Engineer: The target is the bacterial phosphocarrier protein HPr.

Target sequence: MLERKITIQNKLGIHARPASLLAKEAIKFKSQCFVIKKGNKFNCKSIMSILSMGGKQGEEVSLEILGEDEREAFESLIALFESNFGE

Starting nanobody sequence: QLQLVESGGGLVQAGGSMRLSCAASRNLYGYEVGWHRQAPGKQRELVAKIIAIIINYADSVKGRFTISRDNTKNTVYLQMNSLKVEDTAVYYCAALRIRNDETYWGQGTQVTVSS

Here is the predicted structure of the unmutated complex.
Amino acid sequence: MLERKITIQNKLGIHARPASLLAKEAIKFKSQCFVIKKGNKFNCKSIMSILSMGGKQGEEVSLEILGEDEREAFESLIALFESNFGE
Amino acid sequence: QLQLVESGGGLVQAGGSMRLSCAASRNLYGYEVGWHRQAPGKQRELVAKIIAIIINYADSVKGRFTISRDNTKNTVYLQMNSLKVEDTAVYYCAALRIRNDETYWGQGTQVTVSS
């Protein structure tokens, strides 16, 4: 299992576009992918789950990845967060 | 150390097509990978880049060039269609590790578009 704390940098937070990009990338992997916010787990493979999490600029979340391709998933999803989802 | 090797360049007539390949020595997860080009007497410029599912193009190539990657082969491609003489340049593959900004460059491949 791989885990990392991330601070959301997007000015508009995790709105529909970042949520869509995160889910579409996460679906490519067999690993379980969760974002943890205030102790609650949100499935990265579900746009609705990510939107229900919300997440505003400056908020801290944790990315949690578990599975056979967890290293690949972790690196790819971290890159989305660190590149601010291209925004 | 990540190594990048470009291939596929050469001579092509204007209006033609060409596909460049950039083979990496290991997987490219967590990297922004891009194609840059440098024409004689000009600065190196970004042509296209890809990070995860996110793709960006320079305005001068939009609609004509397509970047893609095959993570199972550690390879990034640049499909170039409707080539123009002004596309003549050395094309370089570059990979930027997002986590620490480490950048790796290939040696380049020459693309020459004749009219």

Analyst: All structures and binding outcomes here are predictions, with no measured affinities behind them.

Engineer: What does Ile54Gln, in the nanobody's CDR2, do?

Analyst: It scores below the starting design. Ile54 rests against the target's Leu21, Leu80 and Phe85, whereas the glutamine mutant has no reliable modelled pose. A polar amide probably suits this greasy patch poorly, since it gives up water without finding hydrogen-bond partners.

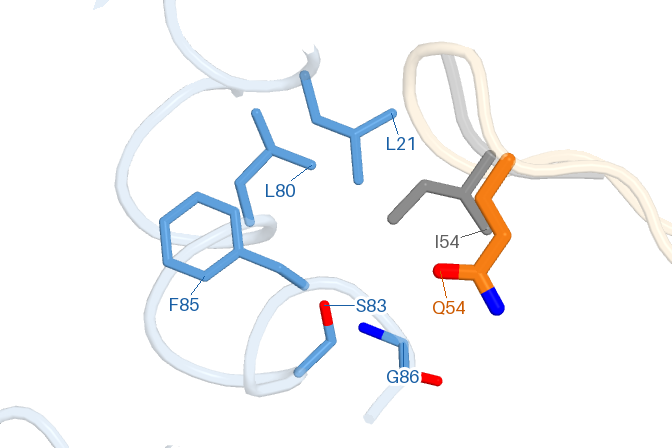
Ile54Gln near target Leu21, Leu80 and Phe85, with the old side chain gray, the new one orange and target residues blue. Throughout, dashed lines are the polar contacts of just the one model drawn; a bond that most other predictions lack is treated as absent in the text.

Engineer: And Gly30Lys, in CDR1?

Analyst: It scores about level with the start, so glycine stays. Gly30 grazes the target's Glu75, Ser76 and Ala79, and lysine only brushes Glu75 and Ala79. Elsewhere, binder Ile53 gains a backbone hydrogen bond to target Glu25, Ile98 shifts from target Ala79 and Glu82 to Ser83, and Arg99 loses its salt bridge to target Glu75. These changes may cancel out.

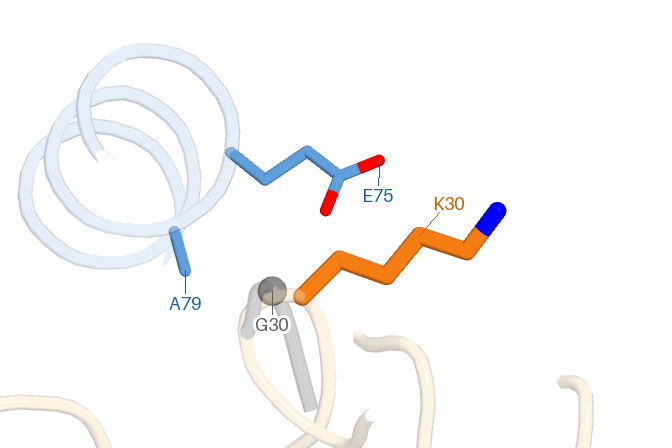
Gly30Lys beside target Glu75 and Ala79.

Engineer: How does Tyr29Trp fare in the same loop?

Analyst: It is predicted to weaken binding. The binder's Tyr29 lies against the target's Phe29 and Glu72, and with tryptophan the complex cannot be placed with confidence. Both are aromatic, but the larger double ring may fit this spot less well.

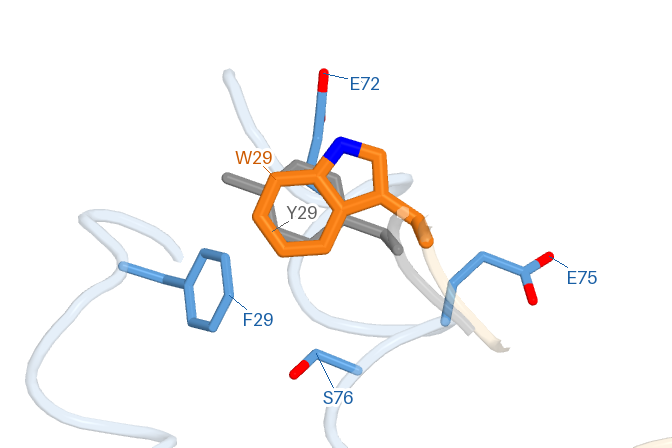
Tyr29Trp with target Phe29, Glu72, Glu75 and Ser76.

Engineer: What about a smaller ring, Tyr29His?

Analyst: That is also computed to be unfavorable, and the start remains the current lead. No dependable pose emerges to show what replaces tyrosine's contacts with target Phe29 and Glu72. Histidine is more polar and may offer too little hydrophobic surface.

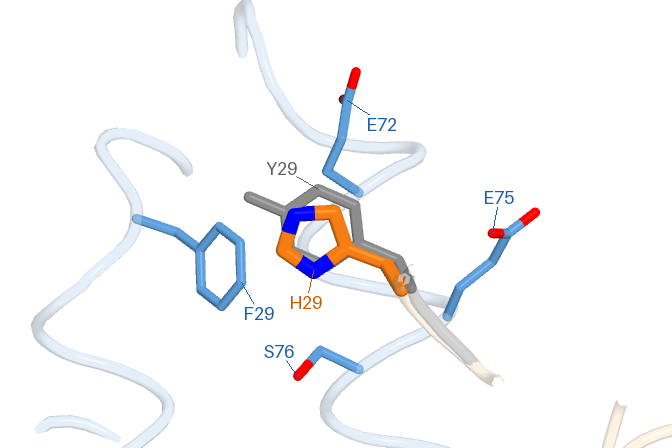
Tyr29His near target Phe29, Glu72, Glu75 and Ser76.

Engineer: What happens with Arg97Tyr, in CDR3?

Analyst: It is predicted to strengthen binding and becomes the current lead. Arginine hardly reaches the target's Glu75, while tyrosine both leans on it and hydrogen-bonds to it. Binder Arg99 also picks up contact with target Ile78. A well-placed ring and hydrogen bond seem to be worth more here than a loosely held opposite charge.

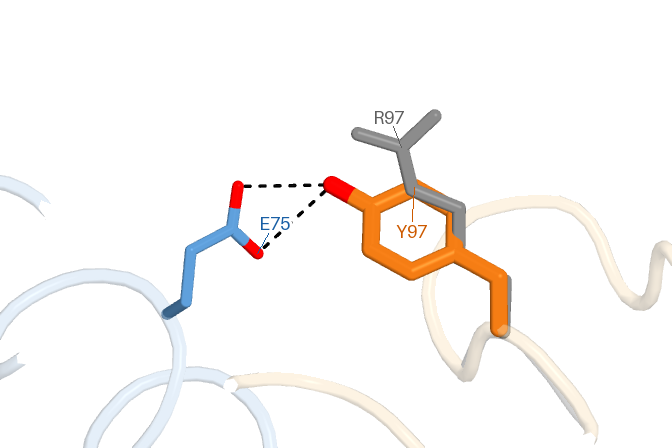
Arg97Tyr next to target Glu75.

Engineer: With Tyr97 in place, what does Ile53Val do in CDR2?

Analyst: It scores above the current lead and is carried forward. Valine keeps isoleucine's contacts with the target's Leu21 and Lys24, and adds both packing and a backbone hydrogen bond with Glu25. Being one carbon shorter, it probably lets the loop settle closer to this helix.

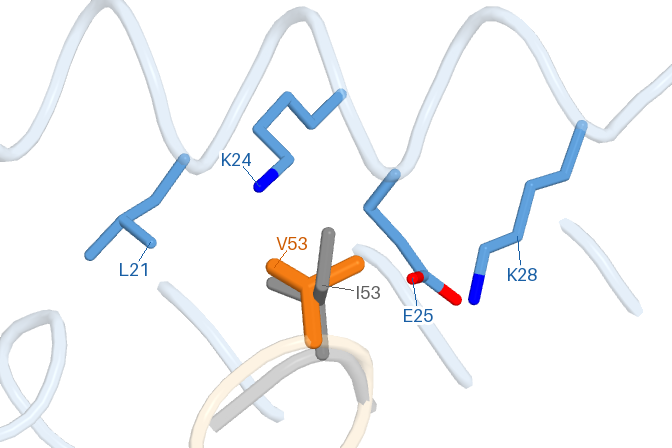
Ile53Val among target Leu21, Lys24, Glu25 and Lys28.

Engineer: How does Tyr29His behave on this background?

Analyst: It is inferior by the score. This time histidine has a defined position, retaining the contacts with target Phe29 and Glu72 and adding a hydrogen bond to Ser76. The contacts alone don't explain the loss, though tyrosine's ring may simply fit better. An extra hydrogen bond does not guarantee a gain.

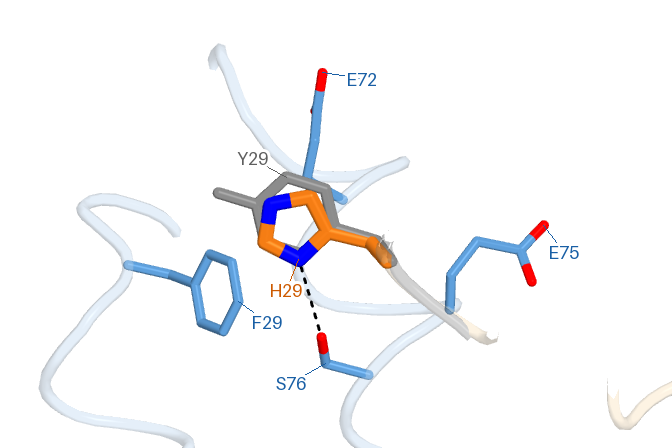
Tyr29His alongside target Phe29, Glu72 and Ser76.

Engineer: And Ala52Tyr, in CDR2?

Analyst: It is predicted to impair binding severely. Alanine's methyl group tucks against the target's Glu25 and Leu80, and the mutant yields no trustworthy pose. The likely reason is that a large ring cannot fit where the loop sits so close to the target's helices.

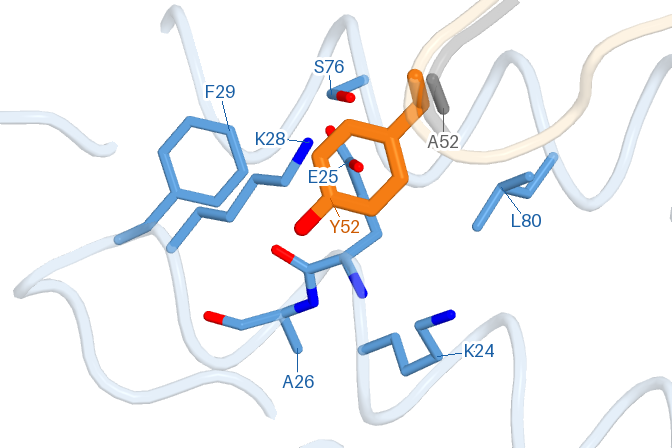
Ala52Tyr laid onto the earlier design's pose, with target Glu25, Phe29 and Leu80.

Engineer: What is the result for Gly30Asn?

Analyst: It scores far below the current lead. Glycine's light contact with target Glu75, Ser76 and Ala79 gives way to an uncertain binding arrangement. Lysine is tolerated here in the starting design, so glycine is not strictly required. Perhaps a side chain that branches near the backbone is harder to accommodate than a slender, flexible one.

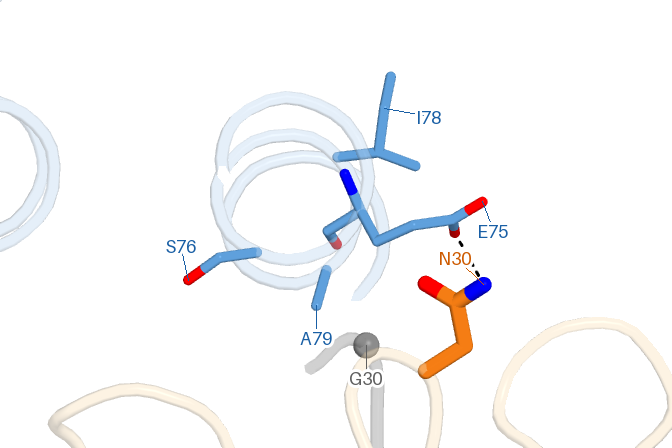
Gly30Asn near target Glu75, Ser76, Ile78 and Ala79.

Engineer: What about Ala52Asn + Arg99His, across CDR2 and CDR3?

Analyst: The pair is computed to be strongly unfavorable, with no reliable pose. Asparagine may crowd alanine's place against target Glu25 and Leu80. Histidine, shorter than arginine and mostly neutral, would ease repulsion from target Arg4 but probably forfeit the salt bridge to Glu75 and the contact with Ile78. The loss cannot be assigned to either mutation alone.

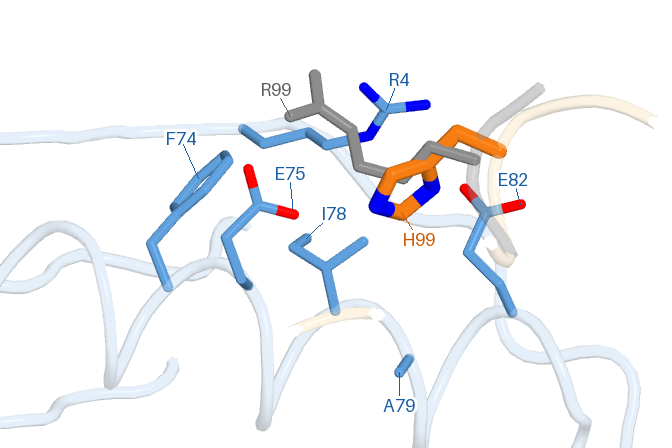
Arg99His laid onto the earlier design's pose, with target Arg4, Glu75 and Ile78.

Engineer: How does Ile54Trp compare?

Analyst: It is predicted to weaken binding greatly. Isoleucine's packing against target Leu21, Leu80 and Phe85 has no confidently modelled counterpart in the mutant. Taken with the glutamine result, this suggests that the patch needs a side chain that is both hydrophobic and moderate in size.

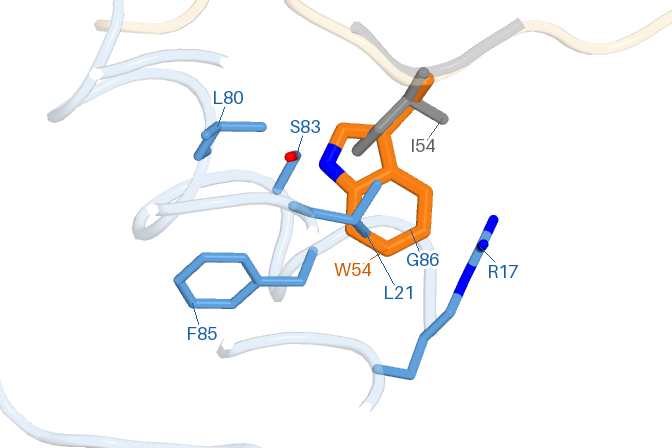
Ile54Trp laid onto the earlier design's pose, among target Leu21, Leu80 and Phe85.

Engineer: And next door, Val53Glu?

Analyst: That mutant is far inferior by the score, and its placement is unresolved. Valine sits against the target's Leu21, Lys24 and Glu25. Glutamate could in principle pair with Lys24, but a negative charge beside hydrophobic Leu21 and acidic Glu25 probably costs more.

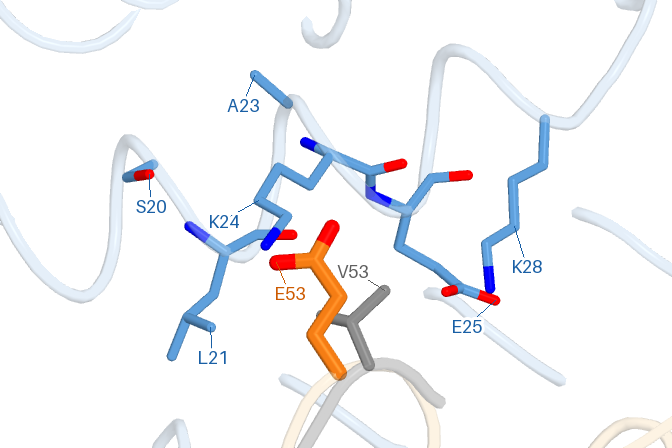
Val53Glu laid onto the earlier design's pose, beside target Leu21, Lys24 and Glu25.

Engineer: What does Gly30Tyr do?

Analyst: It is computed to be highly unfavorable. Glycine skims target Glu75, Ser76 and Ala79, and no convincing pose is found with tyrosine. As with asparagine, the side chain may be unable to bend away from the helix as lysine can.

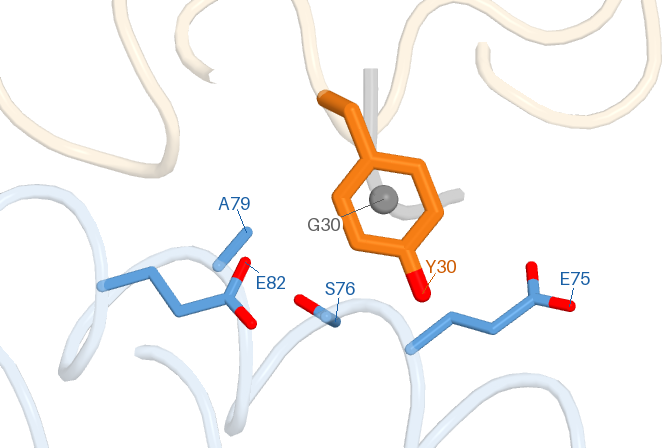
Gly30Tyr with target Glu75, Ser76, Ala79 and Glu82.

Engineer: How about Ile98Thr, in CDR3?

Analyst: Predicted binding is essentially unchanged, so the current lead keeps Ile98. Isoleucine touches the target's Ala79 and Glu82, while threonine, also branched but smaller and more polar, retains only Ala79. The Glu82 contact appears to contribute little.

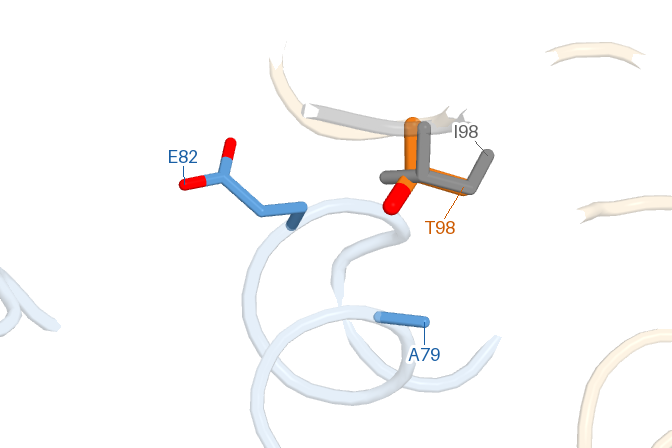
Ile98Thr beside target Ala79 and Glu82.

Engineer: What comes of Glu32Leu + Ile51Leu, in CDR1 and CDR2?

Analyst: Together they are predicted to improve binding, and both enter the current lead. Position 32 has no persistent target contact before or after. Ile51 rests on target Ala79, whereas Leu51 only brushes Ala79, Leu80 and Ser83. These contacts don't account for the gain. Removing a negative charge or reshaping the loops might help, but neither mutation can be credited separately.

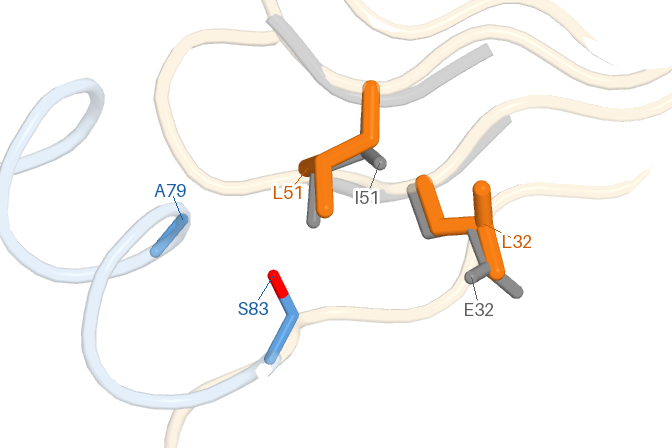
Glu32Leu + Ile51Leu, with target Ala79 and Ser83.

Engineer: From there, what does Leu51His do?

Analyst: It scores far below the current lead, so leucine stays. The light contacts with target Ala79, Leu80 and Ser83 give way to a complex with no clear pose. Since isoleucine and leucine are both accommodated, the position seems to prefer an aliphatic side chain to a polar ring.

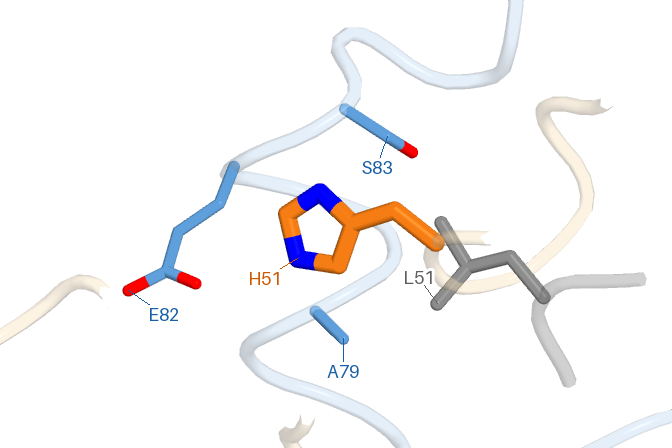
Leu51His near target Ala79, Glu82 and Ser83.

Engineer: And Asp101Lys, in CDR3?

Analyst: It is superior by the score and is kept. Neither residue makes lasting contact with the target, so no direct interaction explains it. The site is rich in acids, including target Glu72, Glu75 and Glu82, and swapping a negative charge for a positive one may help at longer range.

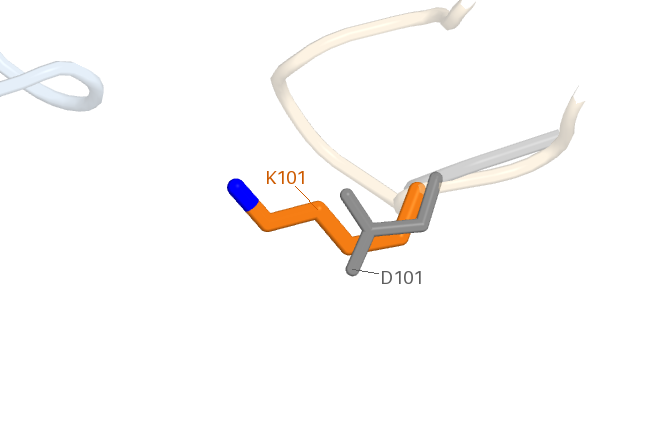
Asp101Lys, with no target residue close enough to be drawn.

Engineer: Which design ranks highest overall?

Analyst: The one carrying Glu32Leu + Ile51Leu + Ile53Val + Arg97Tyr + Asp101Lys. It scores far above the start, and its interface is predicted with confidence.

Its sequence is: QLQLVESGGGLVQAGGSMRLSCAASRNLYGYLVGWHRQAPGKQRELVAKILAVIINYADSVKGRFTISRDNTKNTVYLQMNSLKVEDTAVYYCAALYIRNKETYWGQGTQVTVSS

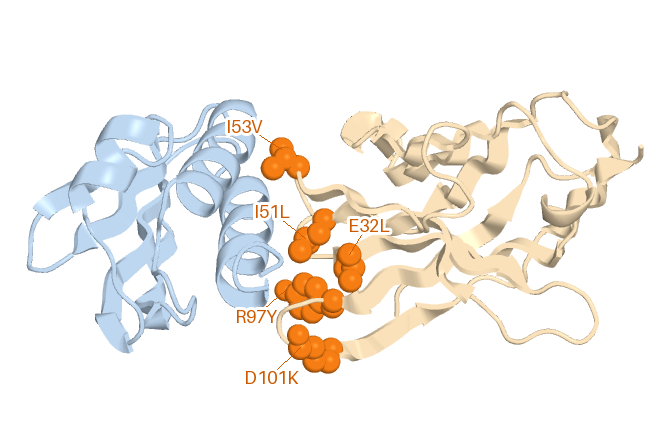
The whole final complex, with the target pale blue, the binder pale orange and side chains that differ from the start as orange spheres.

Engineer: So what does this target want from a binder?

Analyst: The predictions favor a compact, hydrophobic CDR2. That means tiny Ala52 against target Glu25 and Leu80, Val53 against target Leu21 and Lys24 with its backbone bonded to Glu25, and Ile54 on the target's Leu21, Leu80 and Phe85 patch. In CDR1, tyrosine is the preferred ring at position 29, facing target Phe29 and Glu72. In CDR3, Tyr97 and Arg99 both engage target Glu75, through a hydrogen bond and a salt bridge, while position 98 accepts isoleucine or threonine over target Ala79. Less negative charge outside the contact surface may also help, though that is an inference.

The predictions disfavor large rings at binder positions 30, 52 and 54, asparagine at 30, and tryptophan or histidine at 29. They also argue against polar or charged replacements for the aliphatic side chains at 51, 53 and 54.